# Fitting a helical minibinder to a histidine kinase

The site on this Pseudomonadota histidine kinase, shown as what may be a single domain, mixes hydrophobic side chains from a helix and neighboring strands with many acidic ones. A binder has to cover the greasy surface while accommodating charges that are costly to strip of water. All structures and binding effects described here were computed, not measured.

Target sequence: MKKMLAAAALATMLIPCVSFAETLKFPSEKPIAQITIPDSWGPEETETGIQATSDDSAIYLSIDIADEKTSDKVISDAIDFLQQNGVSIDEKSQKESDDTVNGMKMSNLDWSGKDKDGPVNIGLSFLSPKPGKLLVITYWGTKGEQEKHGPELLAIIQSLKSAGK

Starting binder: MRRRRLQRLVQRIFSLVYRFYRAVEGGDDEEEDEANREFEELFDSVDDEERPLVEFIMRAATFFMKVYFRFFPDDDERRRRRRRRRQ

Predicted complex (target, then binder):
């Protein structure tokens, strides 16, 4: 009976695989949305939203806020960003889809293209966190490298919620 | 190539697609014809090397305008209210 040490053995089996992530509410002054992004993606608030890049640079992601008056400018700035970074798009590869994320309808455009390092996937996605506001999500991923991040990307997108009740 | 030209081109195409869509939805044949003429002028001014980029921008803008009222539904509500009053 003096050799019952079972309680001490349980403490050594509590080493979870821990992944650190940050929940950002944006814009920081008057938030309308929130997203949870792994620390390894270095998420940063920008003047218009959020940007992040996977730690191996396989995926660039940005989220930009628009309204009815600015939606064309925000979308055109996203396209300009891609062109300035040397992304060429195969316009005939365009695919359209719809999703729902935390009660928000999301419309997606996806293309194949290439950059200086080779073949890429490009995405523009649109969803509204509140009436009169639009989020424009820009995705730029390197084919062959981006696929390892599938679970992370899904978790990031599924974490997107309205905020600032 | 030229960053300012690219930025102006993108903004012009989105503006033209928006105007065309609004003209069609509003039944404004004169504005629809005006937008079409401006599209023709745009395409005549685009170099062969720029043509794939212009097509990409136009396809993206066209899709966005198809889903526009999902995100800004007040225009849909106003049009639905006008139709109901005429019944």
């Amino acid at each position: 009976m003096k050799k019952m040490l079972a309680a001490a053995a349980l403490a050594t089996m509590l080493i979870p695989c821990v992944s650190f992530a940050e929940t950002l509410k944006f814009p920081s002054e008057k938030p309308i949305a929130q997203i949870t992004i792994p620390d390894s993606w270095g998420p940063e608030e920008t003047e218009t939203g959020i940007q992040a890049t996977s730690d191996d640079s396989a995926i660039y992601l940005s989220i930009d806020i628009a309204d009815e008056k600015t939606s064309d400018k925000v979308i055109s700035d996203a396209i300009d960003f891609l062109q300035q970074n040397g992304v060429s798009i195969d316009e005939k590869s365009q695919k359209e889809s719809d999703d729902t994320v935390n009660g928000m309808k999301m419309s997606n455009l996806d293309w194949s293209g290439k950059d200086k390092d080779g073949p890429v996937n490009i995405g523009l996605s649109f969803l509204s966190p509140k009436p009169g506001k639009l989020l424009v999500i820009t995705y730029w991923g390197t084919k062959g490298e981006q696929e390892k991040h599938g679970p992370e990307l899904l978790a990031i997108i599924q974490s997107l919620k309205s905020a600032g009740k | 190539m030229r960053r300012r030209r690219l930025q102006r081109l993108v903004q012009r195409i989105f503006s033209l697609v928006y105007r065309f869509y609004r003209a069609v939805e509003g039944g404004d044949d004169e504005e629809e014809d005006e937008a079409n003429r401006e599209f023709e002028e745009l395409f005549d001014s685009v170099d062969d090397e720029e043509r794939p980029l212009v097509e990409f921008i136009m396809r993206a803008a066209t899709f966005f305008m198809k889903v526009y009222f999902r995100f800004f539904p007040d225009d849909d509500e106003r049009r639905r209210r006008r139709r109901r009053r005429r019944q």

The 87-residue binder faced the site with its first and third helices. Each step made one mutation in the best design so far and was compared with that design.

## 1. Position 60

Changing alanine 60 to isoleucine, in helix 3, was predicted to strengthen binding. Alanine had reached only the target's Trp111, whereas isoleucine also met Ile79, Leu109 and Leu124, probably filling a hydrophobic gap between helix and strands. Binder Arg59 also gained a hydrogen bond to the backbone of target Glu91 and a contact with Gln94. The mutation was carried forward.

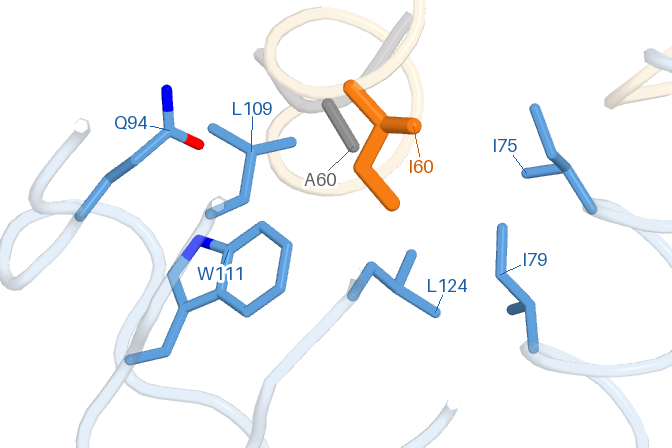
Alanine 60 to isoleucine, with the old side chain gray, the new one orange, and target residues including Ile79, Leu109, Trp111 and Leu124 blue. These views use one predicted model apiece and draw its polar contacts as dashes; the text goes by what most predictions agree on, which may be fewer bonds.

## 2. Position 53

The mutation of leucine 53 to lysine, in helix 3, underperformed in silico. Leucine had grazed target Ile79 and Gln83, and lysine grazed only Gln83. Binder Arg3, Glu55 and Arg59 also lost interactions with target Asp80 or Glu91, suggesting that a charge here disturbed the surrounding fit.

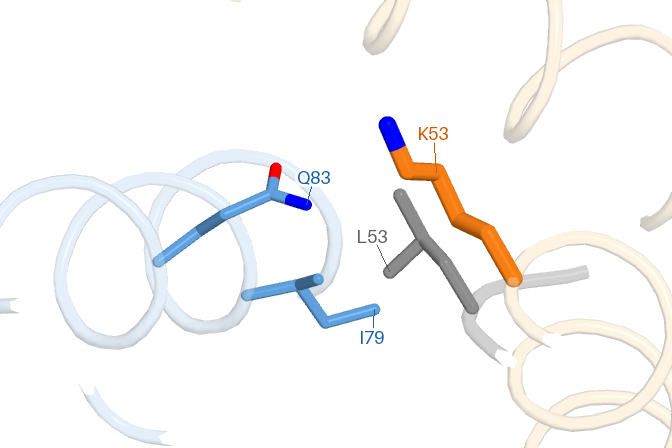
Leucine 53 to lysine, beside target Ile79 and Gln83.

## 3. Position 6

In helix 1, leucine 6 to phenylalanine was computed to be unfavorable. Both side chains rested against target Ile79 and Asp80, so the larger ring found no new partner. The contacts did not explain the decline.

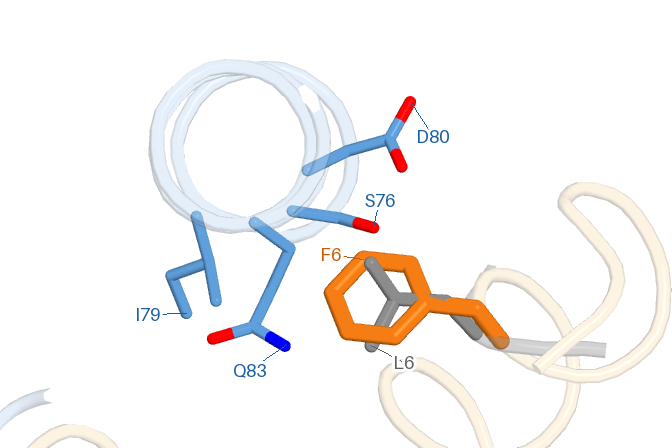
Leucine 6 to phenylalanine, near target Ile79 and Asp80.

## 4. Position 63

Changing phenylalanine 63 to leucine, in helix 3, was predicted to weaken binding. The ring had lain across target Glu96, Ser107, Leu109 and Phe126. Leucine kept only the hydrophobic partners, and binder Arg70 lost its salt bridge to target Asp98. A broad, flat side chain seemed to cover these strands better.

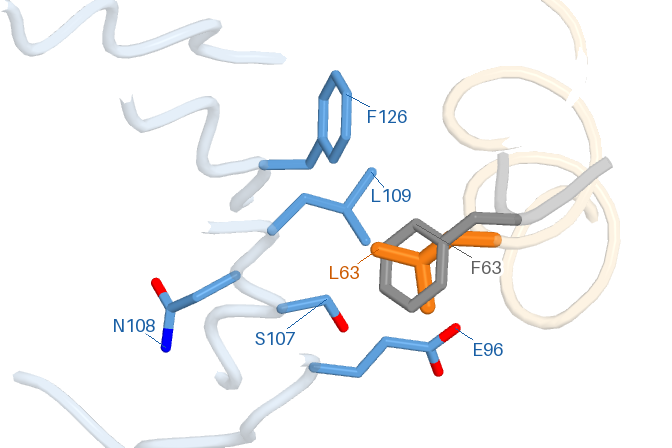
Phenylalanine 63 to leucine, with target Glu96, Ser107, Leu109 and Phe126.

## 5. Position 72

In the loop after helix 3, phenylalanine 72 to asparagine was inferior by the score. Phenylalanine had touched target Asp67, Glu68, Gly132 and Leu134, while asparagine met Pro131 and hydrogen-bonded to the Gly132 backbone. Binder Tyr18 gained a hydrogen bond to target Glu68, but binder Ile60 lost touch with target Ile79 amid other shifts. The new polar bonds apparently did not repay the lost packing.

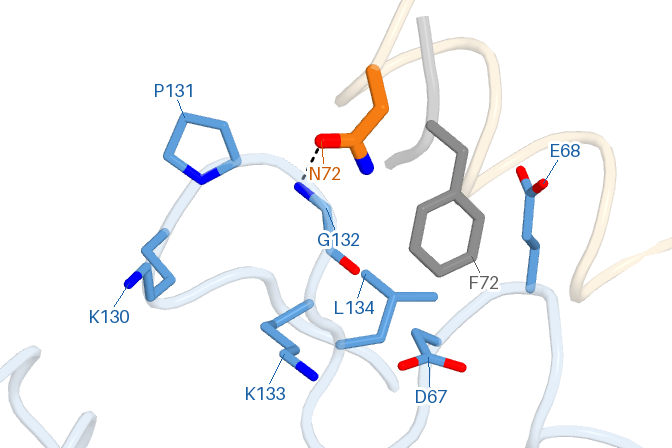
Phenylalanine 72 to asparagine, among target Asp67, Glu68, Pro131, Gly132 and Leu134.

## 6. Position 71

At the end of helix 3, phenylalanine 71 to tyrosine left predicted binding about the same. Tyrosine kept the ring's contacts with target Phe126, Leu127, Ser128 and Leu134, and added hydrogen bonds to Ser107 and the backbones of Lys105, Ser107 and Phe126. These may only have replaced bonds to water. The mutation was not kept.

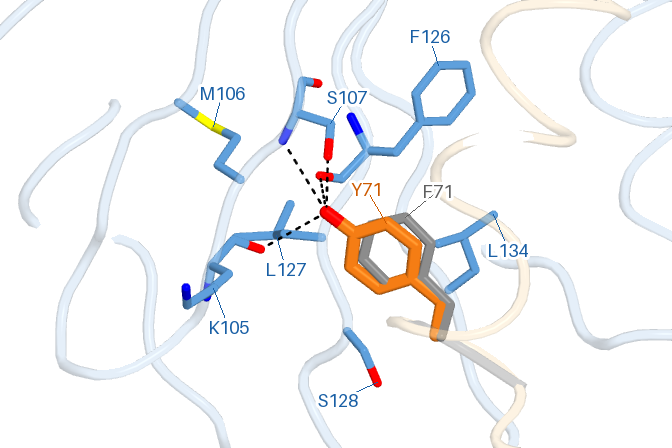
Phenylalanine 71 to tyrosine, with target Lys105, Ser107, Phe126 and Leu134.

## 7. Position 64

Phenylalanine 64 to tyrosine, in helix 3, was computed to be neutral and was set aside. The ring stayed against target Ser71, Phe126 and Leu134, and tyrosine hydrogen-bonded to Ser71. It no longer touched Ile75, however, and binder Phe72 lost target Leu134, so gain and loss plausibly cancelled.

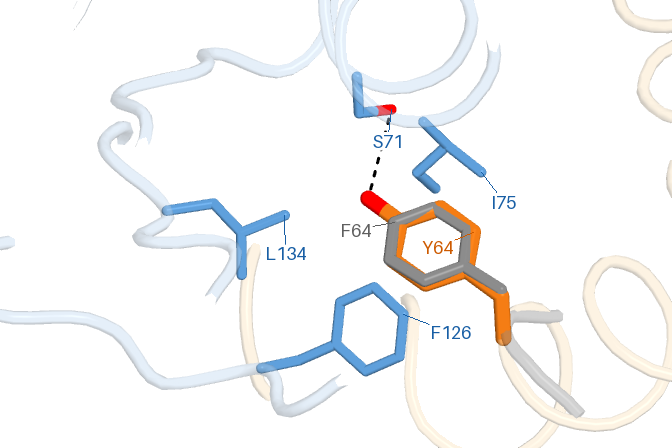
Phenylalanine 64 to tyrosine, beside target Ser71, Ile75, Phe126 and Leu134.

## 8. Position 56

The mutation of phenylalanine 56 to tyrosine, in helix 3, underperformed in silico. Either ring sat against target Ile79, Ile89 and Trp111. The hydroxyl found no hydrogen-bond partner on the target, and holding an unpaired polar group in such greasy surroundings was a likely cost.

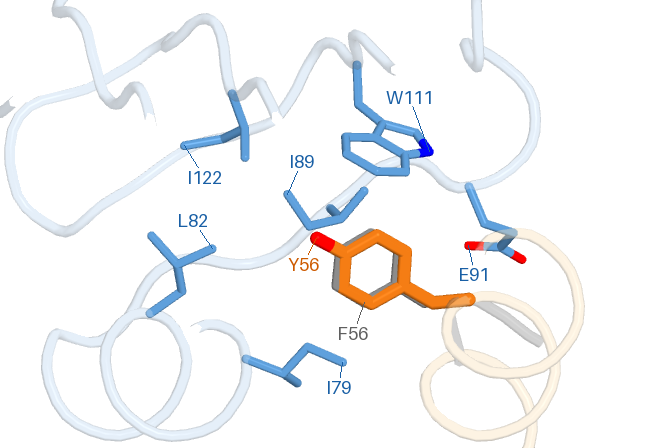
Phenylalanine 56 to tyrosine, among target Ile79, Ile89 and Trp111.

## 9. Position 57

Trimming isoleucine 57 to valine, in helix 3, made no clear difference to the score. Both residues merely brushed target Ile79, so the missing methyl group had probably contributed little. Isoleucine stayed.

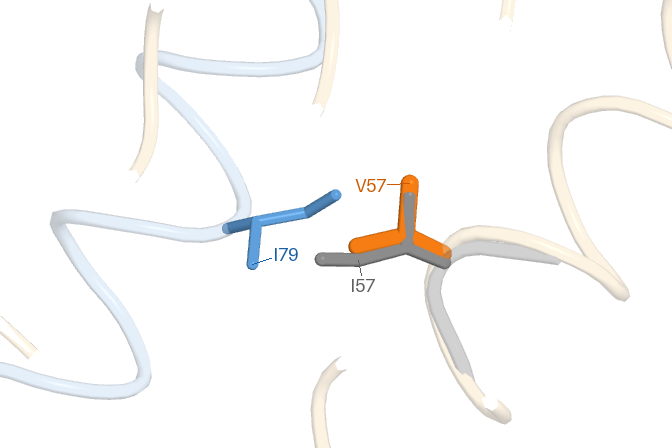
Isoleucine 57 to valine, near target Ile79.

## 10. Position 3

Arginine 3 to methionine, in helix 1, was predicted to weaken binding. Methionine still lay against target Asp80 but could not form arginine's salt bridge with it. The charge pairing appeared to matter more than simple contact on this acidic helix.

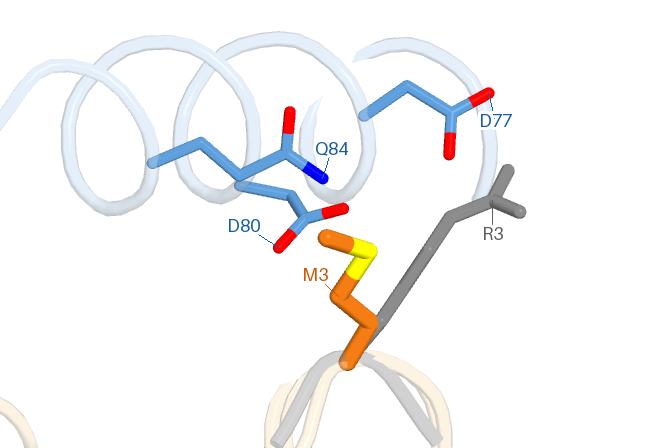
Arginine 3 to methionine, facing target Asp77, Asp80 and Gln84.

## 11. Position 71

Changing phenylalanine 71 to alanine outperformed the best design so far in silico. The ring's contacts with target Phe126 through Ser128 and Leu134 gave way to glancing ones with Ser128, Gly132 and Leu134. Binder Val67 now reached target Phe126 and Leu134, although binder Phe72 lost the latter, and binder Lys66 replaced Arg70 in the salt bridge to target Asp98.

Since tyrosine had done no better than phenylalanine, either ring may have kept helix 3 from settling against the strands. Alanine was carried forward alongside Ile60.

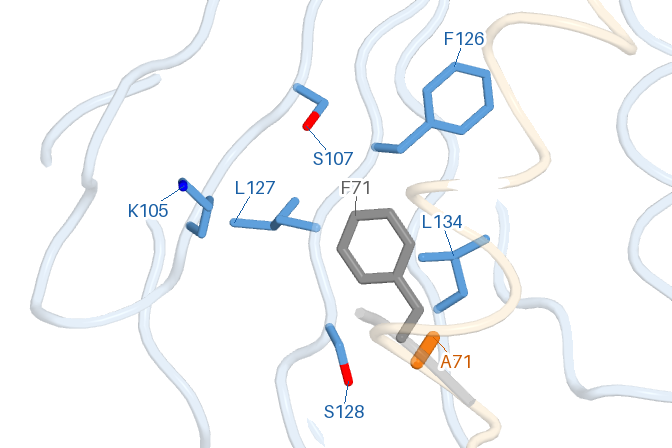
Phenylalanine 71 to alanine, with target Phe126, Leu127, Ser128 and Leu134.

## 12. Position 7

In helix 1, glutamine 7 to arginine performed about equally in silico and was not adopted. Glutamine had skimmed target Ser76 and Asp77. Arginine formed a salt bridge with Asp77, and binder Glu55 gained another with target Lys92. However, the arginine also lay against target Lys73, whose positive charge may have offset the benefit.

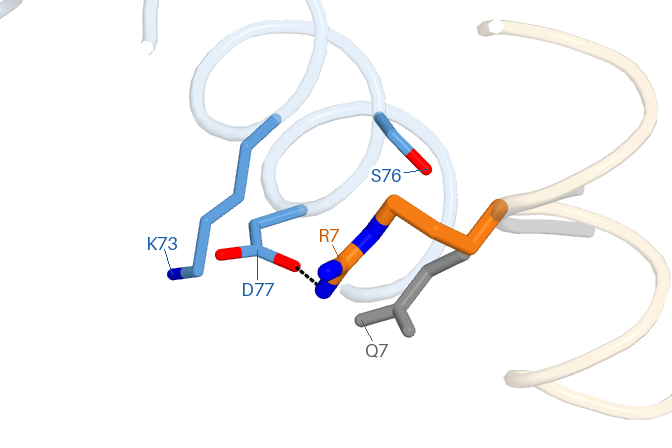
Glutamine 7 to arginine, near target Lys73, Ser76 and Asp77.

## 13. Position 59

Predicted binding was essentially unchanged by arginine 59 to asparagine, in helix 3. The shorter residue scarcely reached target Glu91 and Gln94, which arginine had leaned on. Binder Ala71 gained a backbone hydrogen bond with target Gly132, while binder Ile60 lost target Ile79. Arginine seemed dispensable here but was retained.

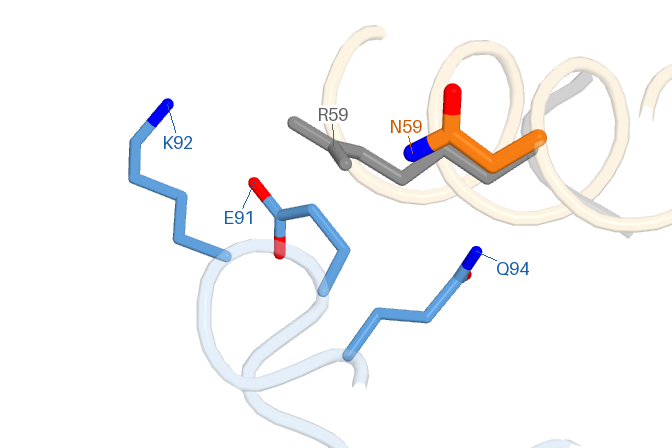
Arginine 59 to asparagine, beside target Glu91, Lys92 and Gln94.

## 14. Position 85

Arginine 85 to tyrosine, in the binder's C-terminal tail, was computed to be neutral. Neither residue made lasting contact with the target, consistent with a position outside the interface. The mutation was dropped.

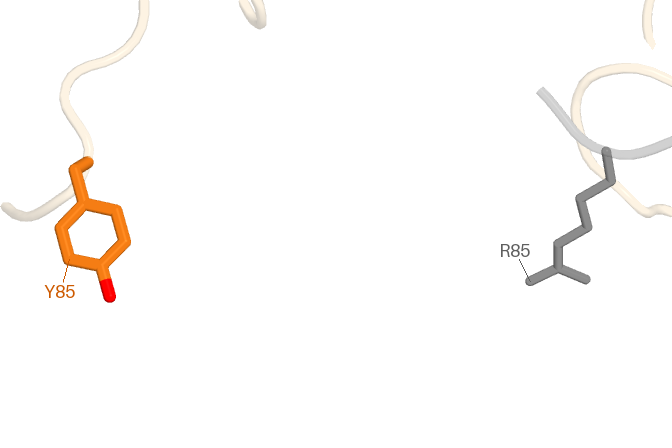
Arginine 85 to tyrosine, with the old binder laid onto the new pose and no target residue close enough to draw.

## 15. Position 63

The mutation of phenylalanine 63 to threonine was inferior by the score. Threonine kept target Leu109 and Phe126 and hydrogen-bonded to Glu96, but gave up Ser107 and Asn108. Elsewhere, the binder gained contacts with target Ile75 and a salt bridge to Glu96, while losing its Glu55 and Arg59 contacts with target Glu91 and its Val67 contact with target Leu134. As with leucine, a smaller residue apparently could not match the ring's coverage.

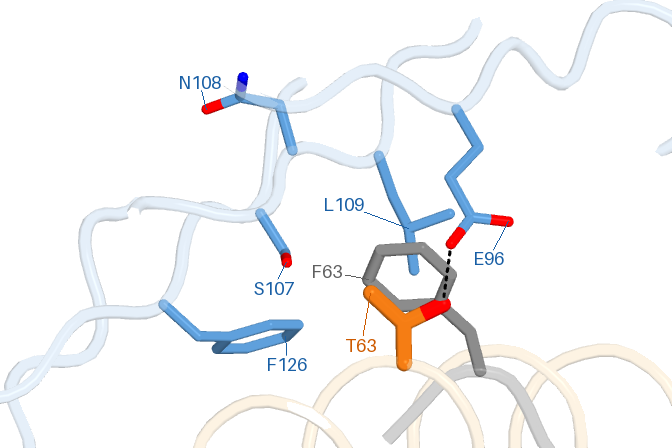
Phenylalanine 63 to threonine, with target Glu96, Ser107, Asn108, Leu109 and Phe126.

## 16. Position 65

Methionine 65 to valine, in helix 3, had no clear effect on predicted binding and was not kept. Neither side chain consistently engaged the target. Binder Arg3 lost its salt bridge to target Asp80, a distant change that the contacts did not explain.

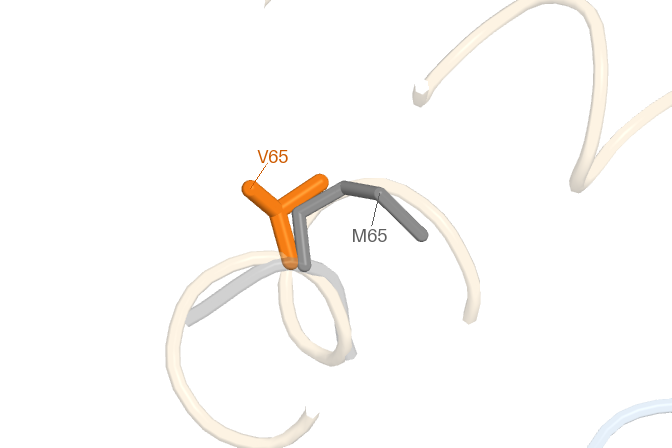
Methionine 65 to valine, with no target residue close enough to draw.

## The resulting design

The best design overall came from step 11 and combined alanine 60 to isoleucine with phenylalanine 71 to alanine. It was far superior to the start by the score, and its interface was predicted with confidence.

Final binder: MRRRRLQRLVQRIFSLVYRFYRAVEGGDDEEEDEANREFEELFDSVDDEERPLVEFIMRIATFFMKVYFRAFPDDDERRRRRRRRRQ

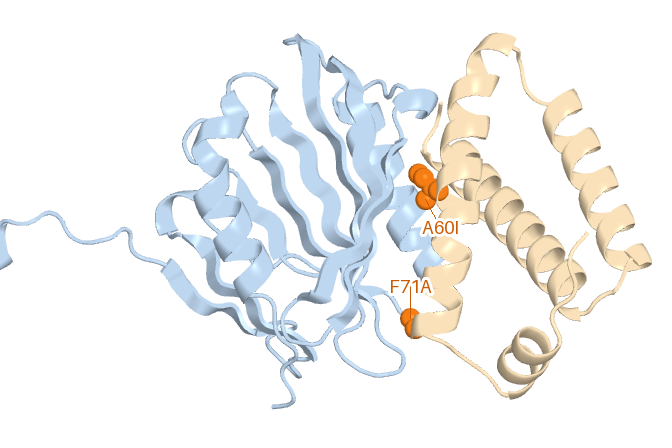
The whole final complex, with the target pale blue, the binder pale orange, and the side chains of binder Ile60 and Ala71 as orange spheres.

## What this target wants

The predictions favored a hydrophobic face on binder helix 3. They preferred phenylalanine at 56 against target Ile79, Ile89 and Trp111, isoleucine at 60 against target Ile79, Leu109 and Trp111, and phenylalanine at 63 across the strands. Position 64 accepted either phenylalanine or tyrosine. A small residue at 71 was favored, probably because it let binder Val67 reach target Phe126 and Leu134, while the neighboring position 72 did better with its ring.

Around this core, the models favored leucine at binder positions 6 and 53 and arginine at 3, paired with target Asp80. Binder Lys66 and Tyr68 supplied polar links to target Asp98 and Glu68, though neither was mutated. Positions 7, 57, 59, 65 and 85 tolerated the substitutions tried.

The predictions argued against a hydroxyl at binder position 56, lysine at 53, a ring at 6, an uncharged residue at 3, and smaller residues at 63 or 72. Added hydrogen bonds and salt bridges did not by themselves improve predicted binding. The computed gains came with closer hydrophobic fit, once by adding bulk and once by removing it.